# Side-chain replacements in a nanobody against a Rap1a immunity protein

The nanobody covered a surface of helices and loops on a Rap1a immunity protein domain-containing protein from Sphingopyxis, where a hydrophobic patch lay beside an extended, largely polar loop. All structures and expected outcomes described here came from computational prediction, and none was measured.

Target sequence: MSVAAFLARAASVERLGPLALATPQGHRLKSEVIAAGKRYKARIDAQRKAGRKTTSCPPETGTLTPDQWLAHLRSYPAAARRSVSINTAFDALMKKRYPCPA

Starting nanobody: QVQLQESGGGLVQPGGSLRLSCAASGFFFVFTAMYWVRQAPEKGLEWVSTIRWFDDKTYYADSVKGRFTVSRDNAKNTLYLQMNSLKPEDAAQYYCAKNLDRPYSTDLAYRGQGTQVTVSS

Backbone model:
Amino acid sequence: MSVAAFLARAASVERLGPLALATPQGHRLKSEVIAAGKRYKARIDAQRKAGRKTTSCPPETGTLTPDQWLAHLRSYPAAARRSVSINTAFDALMKKRYPCPA
Amino acid sequence: QVQLQESGGGLVQPGGSLRLSCAASGFFFVFTAMYWVRQAPEKGLEWVSTIRWFDDKTYYADSVKGRFTVSRDNAKNTLYLQMNSLKPEDAAQYYCAKNLDRPYSTDLAYRGQGTQVTVSS
């Protein structure tokens, strides 16, 4: 799923009102973000197992809100959103939020 | 808005068990480290347990190790604390907590109203 597709579906879900994330449509979008996060974690674990430097360094104290996720997606220029997957966007967010120490 | 609501407290005999629940909303629950903390009368806030994001590791205070188990149901956005072999010193108001929505924050500013655990002989 691209950033553009996610944002379009998120806009449709937001029009369902304040409990939109509790709807079936909201649950499907939540599942997409969870899948992107699981792919990210699997990649970080594989990098560590191989003894390679990880691309980001998530702490034990991590947290993420829907507003933070959506703000990150909206930070992509409109022209780029169709060519960036939510998997790539999640990795970029984690690199921005949790850079590895020098 | 972050919302946390604890439940499942009550009165139990020494050696008994309780399961606390914490209903959570306003954040991606699976991507967030969650904490149990407690406050006994005349004491400050005491850290009890942590579950890391993606449920990949749990941590416990030495005073509860082997007796308490933290877990969560990410489908229900609910955090749990299974408390076994309860002792009088476990009596406290129990809170679930999360850190501020900033990178590397250790400030557990978000807490529910708590649930009371009482252990009587």

Numbering is sequential along each chain and follows no antibody scheme. Initially, the binder's CDR1 lay against target Val33 and Ile34 and the stretch from Thr61 to Pro66. CDR2 met target Lys41, Pro58 and Glu60, while CDR3 reached target Arg97 and Tyr98. Each candidate was built from and compared with the baseline, the best design up to that point.

## S105T

The CDR3 replacement S105T was expected to hurt. Binder Ser105 had only grazed target Thr61, so its contacts did not explain why an added methyl group left the candidate without a reliable pose.

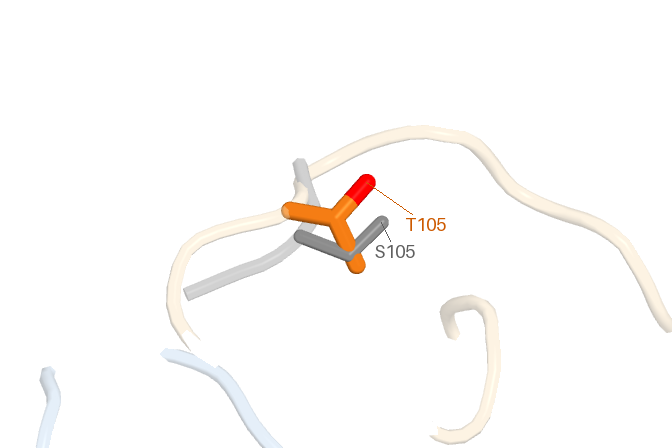
S105T, with the old side chain gray and the new one orange; target residues, blue in close-ups, are too distant to appear. Each close-up shows one of several predicted models, with close polar atoms joined by dashes; only those that persist from model to model count as bonds in the text.

## V30D

V30D, in CDR1, was expected to help, and this candidate became the baseline. Binder Asp30 rested against target Ile34, as valine had. A carboxylate may have suited the nearby target Lys30, although no salt bridge established that explanation here.

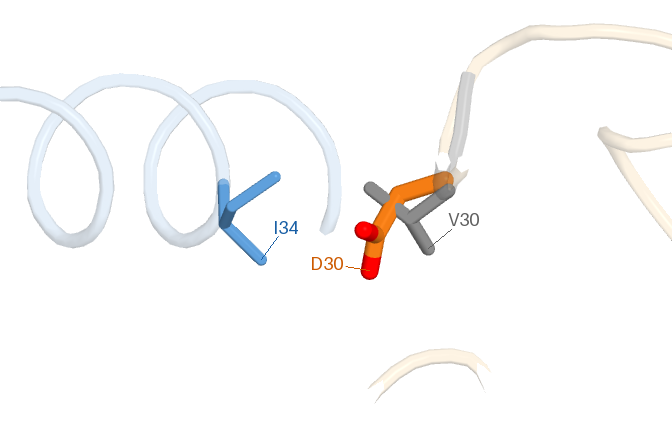
V30D beside target Ile34.

## F28W and K98T

Together, F28W and K98T were expected to hurt greatly. Binder Phe28 had nestled among target Val33, Leu64, Thr65, Pro66 and Trp69, while Lys98 in CDR3 had hydrogen-bonded to target Thr63. The candidate could not be placed with confidence, perhaps because of crowding by the indole, loss of lysine's reach, or both.

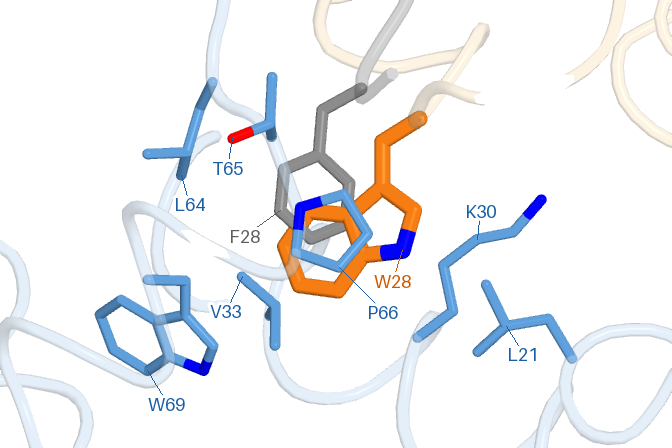
F28W among target Val33, Leu64, Pro66 and Trp69.

## Y104T

Y104T was expected to make little difference and was not kept. In CDR3, Tyr104 had lain against target Pro59 and Tyr98 and hydrogen-bonded to the Pro99 backbone. Threonine held no lasting contact, and binder Tyr59 also lost its hold on target Glu60, suggesting that these interactions were dispensable.

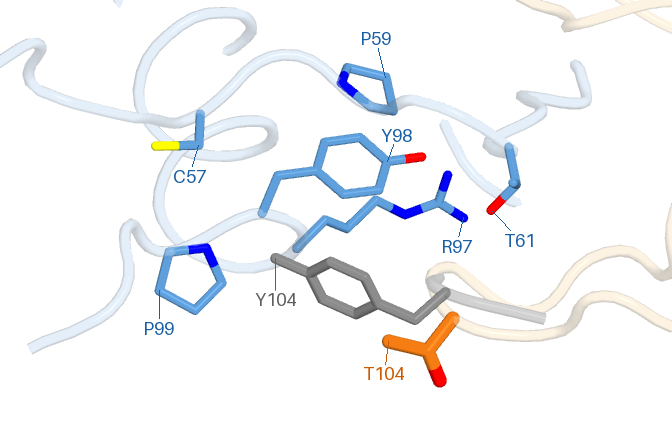
Y104T near target Pro59, Tyr98 and Pro99.

## Y35L and F54V

Pairing Y35L with F54V was expected to hurt severely. Binder Tyr35 had only brushed target Glu60 and Thr61, whereas Phe54 in CDR2 had covered target Tyr40, Lys41, Ile44 and Pro58. No dependable pose emerged. Valine probably could not span that surface, but the two effects were not separated.

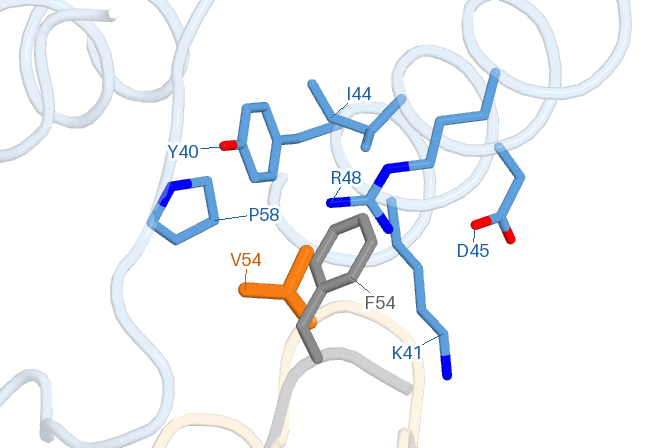
F54V facing target Tyr40, Lys41, Ile44 and Pro58.

## Y104R

Y104R was expected neither to help nor to hurt appreciably, so tyrosine stayed. Binder Arg104 preserved the hydrogen bond to the target's Pro99 backbone but not the packing against Pro59 and Tyr98. As with threonine, the ring appeared to contribute little.

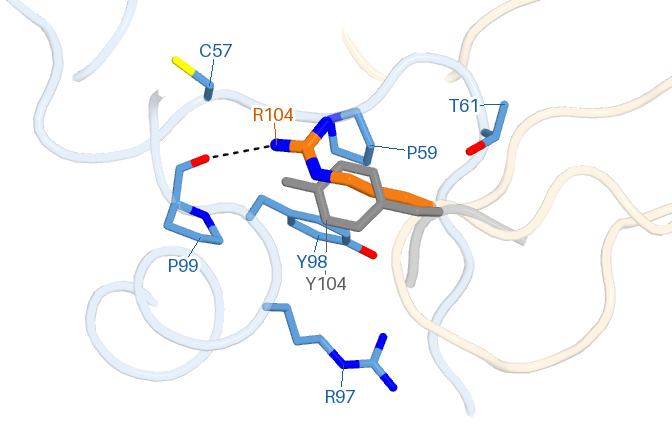
Y104R alongside target Pro59, Tyr98 and Pro99.

## F31M and W53L

The candidate carrying F31M and W53L was expected to hurt binding greatly. Binder Phe31 had filled a hydrophobic site formed by target Val33, Ile34, Gly37, Leu64 and Phe90, and binder Trp53 had contacted target Tyr40, Pro58, Gly62 and Met94. Without these rings, placement became uncertain. Flexible methionine may have filled the site poorly, although it was not tested alone.

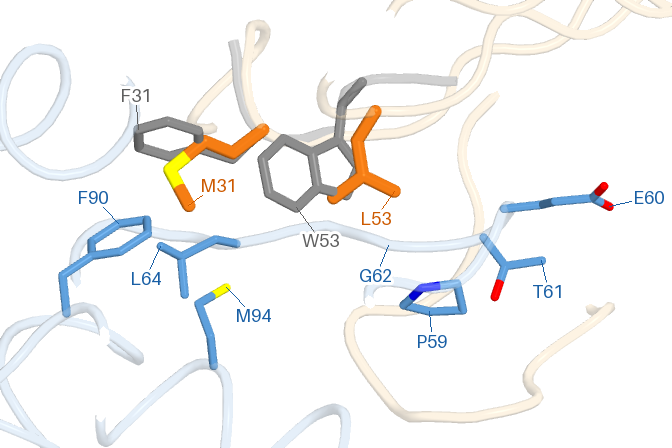
F31M and W53L laid onto the earlier pose, near target Gly62, Leu64, Phe90 and Met94.

## T32L and A33K

T32L with A33K was expected to hurt badly. Binder Thr32 had hydrogen-bonded to target Thr63, and binder Ala33 had sat against target Thr61 while pairing backbones with Gly62. No trustworthy pose remained, plausibly because this close approach to the loop left little room for longer side chains.

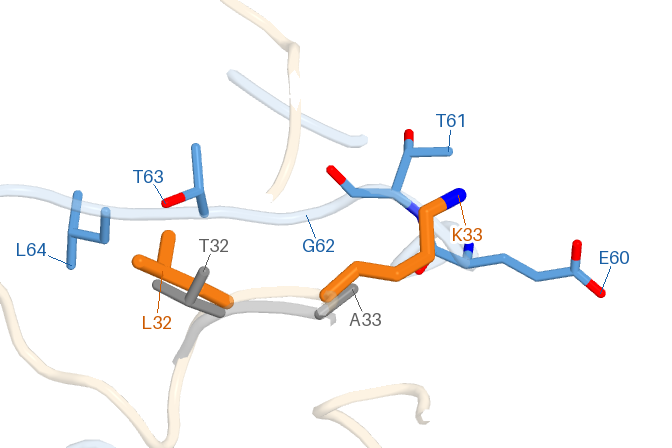
T32L and A33K laid onto the earlier pose, along target Thr61, Gly62 and Thr63.

## F54D

The replacement F54D was expected to hurt. Binder Asp54 formed a salt bridge with target Arg48 and still touched Pro58, but gave up Tyr40, Lys41 and Ile44. The salt bridge from binder Arg52 to target Glu60 also disappeared. The new charge pair apparently did not repay these losses.

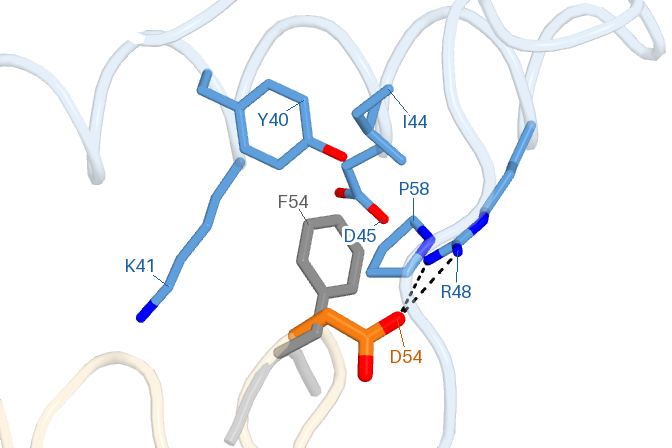
F54D with target Tyr40, Lys41, Ile44, Arg48 and Pro58.

## F28W and L100H

Combined, F28W and L100H were expected to hurt substantially. Binder Trp28 kept phenylalanine's packing partners but lost the backbone hydrogen bond to target Leu64, which binder Phe31 now made. His100 in CDR3 lacked even leucine's faint contact with target Thr63, and binder Lys98 and Asn99 lost their hydrogen bonds to the loop. This suggested a shifted interface, for which a new salt bridge from binder Asp30 to target Lys30 did not compensate.

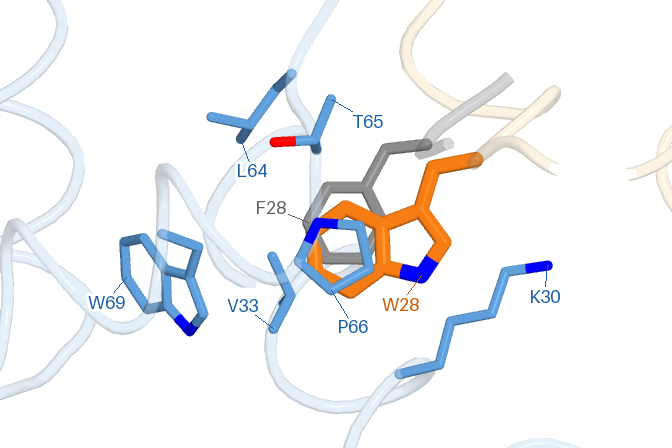
F28W against target Val33, Leu64, Pro66 and Trp69.

## T32E

On its own, T32E was expected to hurt greatly. Binder Thr32 had both packed against and hydrogen-bonded to target Thr63, and glutamate yielded no reliable pose. A long, charged side chain probably fitted poorly so close to the loop.

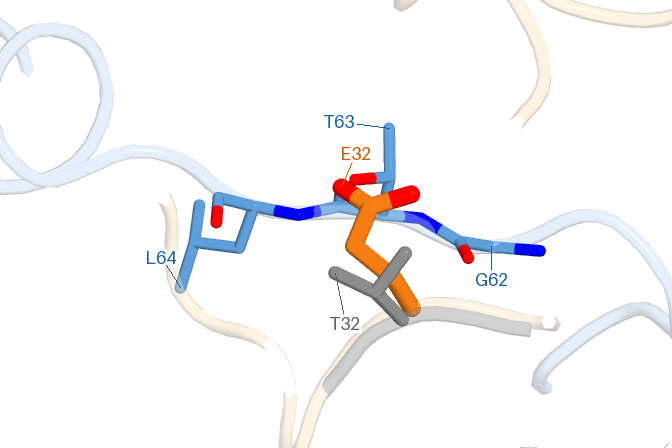
T32E laid onto the earlier pose, beside target Gly62, Thr63 and Leu64.

## W53P and L100G

W53P with L100G was expected to help greatly, and both joined V30D in the baseline. Binder Pro53 gave up tryptophan's broad packing and merely skimmed target Glu60, while binder Gly100 stayed marginal at target Thr63. Binder Lys98 gained packing against that threonine, and binder Asp101 a backbone hydrogen bond to target Arg97. Meanwhile, binder Ala33 lost its bond to target Gly62, and binder Phe54 left target Tyr40 and Ile44. The smaller residues may have let the loops settle more favorably, but neither could be credited alone.

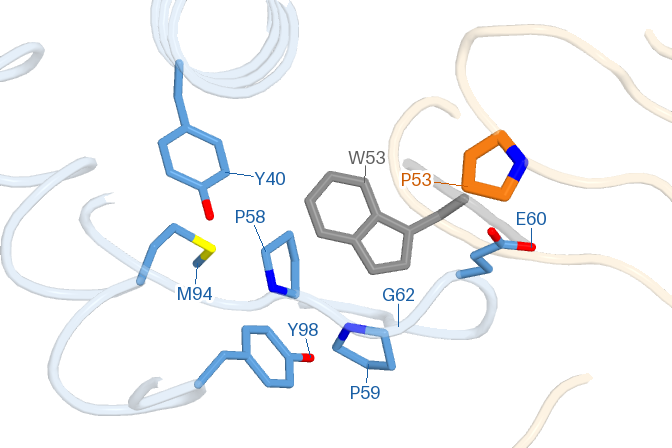
W53P near target Tyr40, Pro58, Glu60 and Met94.

## D101E

Lengthening a CDR3 side chain through D101E was expected to hurt. Binder Glu101 retained contact with target Thr65 and Arg97, but exchanged the backbone hydrogen bond to Gln68 for packing. Although binder Asn99 and Tyr104 gained hydrogen bonds, the shorter aspartate seemed to fit better.

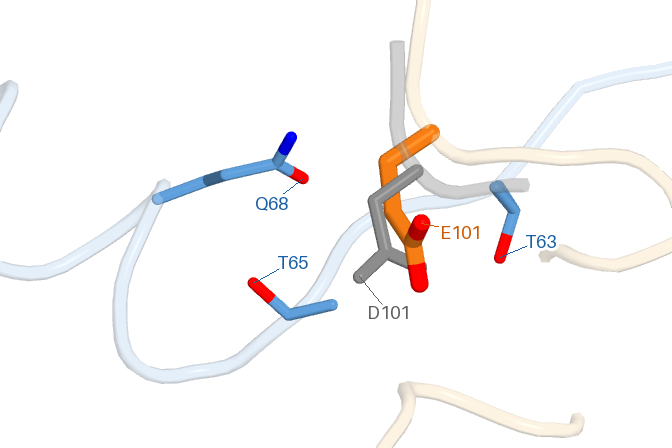
D101E beside target Thr63, Thr65 and Gln68.

## F31N and R52K

F31N and R52K were jointly expected to hurt severely. Asparagine put a polar amide where binder Phe31 had met the hydrophobic site, and lysine replaced the arginine salt-bridged to target Glu60, preserving charge but changing geometry. Either could have accounted for the absence of a credible pose.

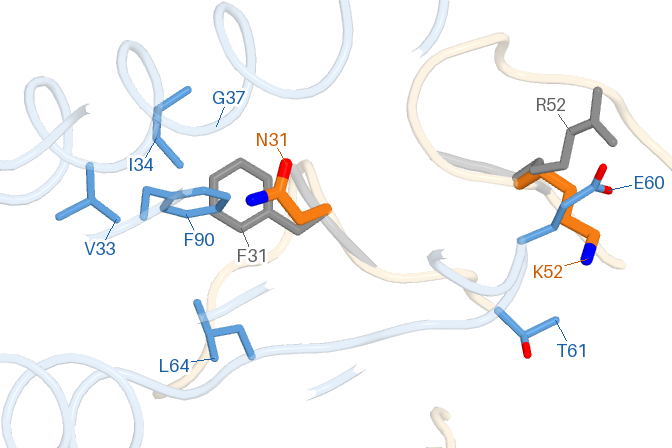
F31N and R52K laid onto the earlier pose, with target Val33, Ile34, Glu60, Leu64 and Phe90.

## F28H and R102Y

Introducing F28H with R102Y was expected to hurt badly. Binder Phe28 had packed extensively around target Leu64 and Trp69, whereas binder Arg102 had scarcely reached target Arg97. Placement became unreliable. The more polar histidine seemed the likelier cause, though it was not isolated.

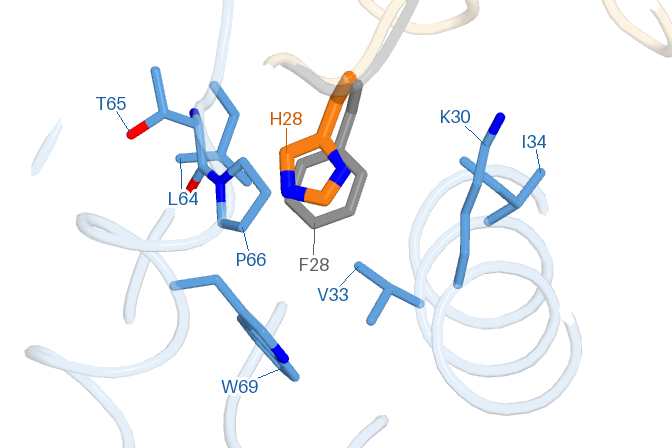
F28H laid onto the earlier pose, among target Val33, Leu64, Pro66 and Trp69.

## G26L

In CDR1, G26L was expected to hurt. Binder Leu26 kept glycine's glancing contacts with target Thr65 and Pro66 and added another with Leu21. These did not explain the result; the loop may have needed glycine's backbone freedom.

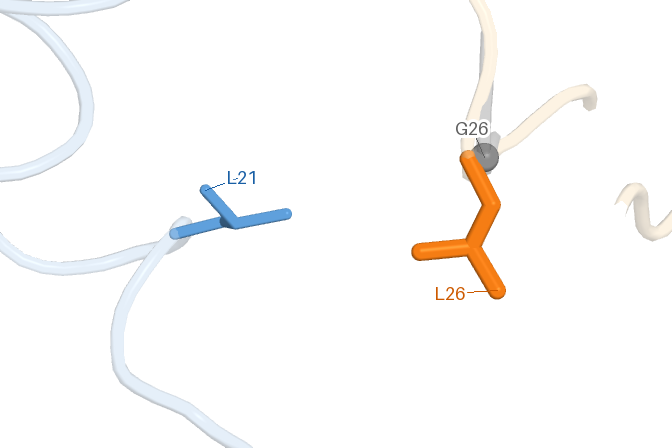
G26L near target Leu21.

## T32S and Y104G

Made together, T32S and Y104G were expected to hurt. Binder Ser32 lost the hydrogen bond and packing at target Thr63 despite keeping a hydroxyl, and binder Gly104 made no stable contact. Binder Asp101 also released target Thr65 and Gln68, though some contacts formed elsewhere. The earlier tolerance at position 104 pointed toward threonine's missing methyl group, but glycine could also have loosened CDR3.

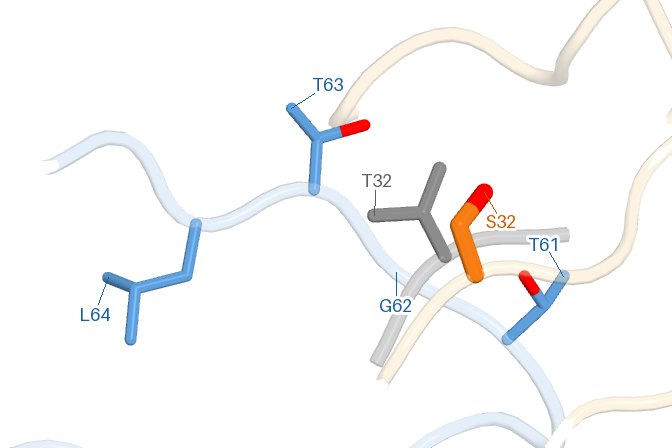
T32S along target Thr61, Gly62, Thr63 and Leu64.

## D101Y

D101Y was expected to hurt greatly. Binder Tyr101 maintained none of aspartate's contacts with target Thr65, Gln68 and Arg97, and binder Pro103 came away from target Arg97 and Tyr98. Read alongside D101E, this suggested that larger side chains disturbed the seating of CDR3.

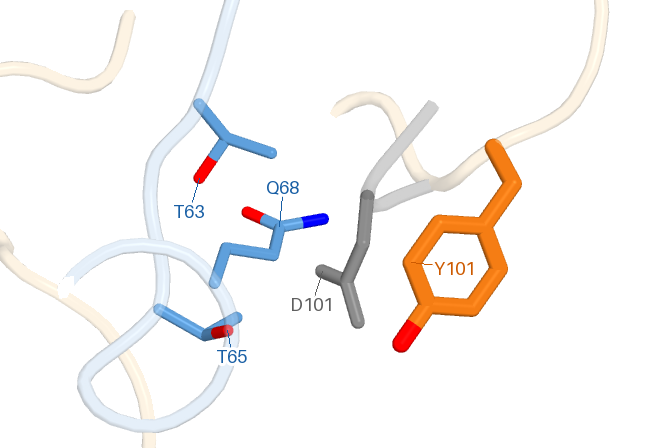
D101Y near target Thr63, Thr65 and Gln68.

## The design with V30D, W53P and L100G

The best design overall carried V30D, W53P and L100G, which together were expected to help greatly relative to the start.

Final nanobody: QVQLQESGGGLVQPGGSLRLSCAASGFFFDFTAMYWVRQAPEKGLEWVSTIRPFDDKTYYADSVKGRFTVSRDNAKNTLYLQMNSLKPEDAAQYYCAKNGDRPYSTDLAYRGQGTQVTVSS

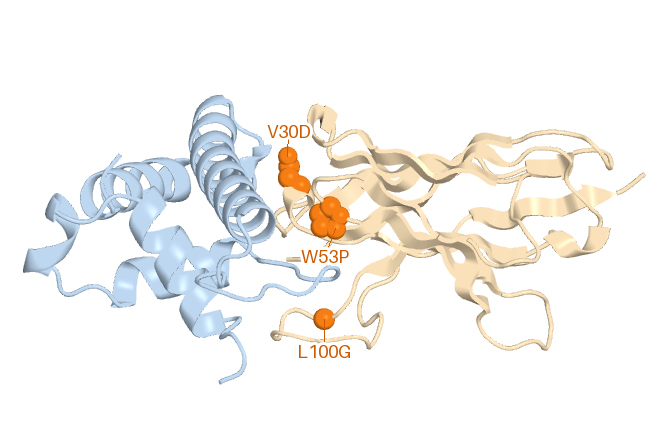
The final complex, with the target pale blue, the binder pale orange and the side chains changed by V30D, W53P and L100G as orange spheres.

The predictions favored a binder with Phe28 and Phe31 on the target's hydrophobic patch around Val33, Ile34 and Leu64, although replacements of these rings were only tested alongside others. Along the target's loop, they favored compact binder residues: Thr32 against Thr63, Ala33 against Thr61 and Asp101 against Thr65. In CDR2, the preferred design paired Arg52 with target Glu60 and kept the aromatic Phe54 against target Lys41.

Elsewhere on the binder, the predictions preferred aspartate at 30, glycine at 26, serine at 105, and proline at 53 combined with glycine at 100, while position 104 tolerated threonine or arginine. They argued against enlarging positions 32 or 101, placing an acid at 54 and, less conclusively, altering the size or polarity of the rings at 28 and 31.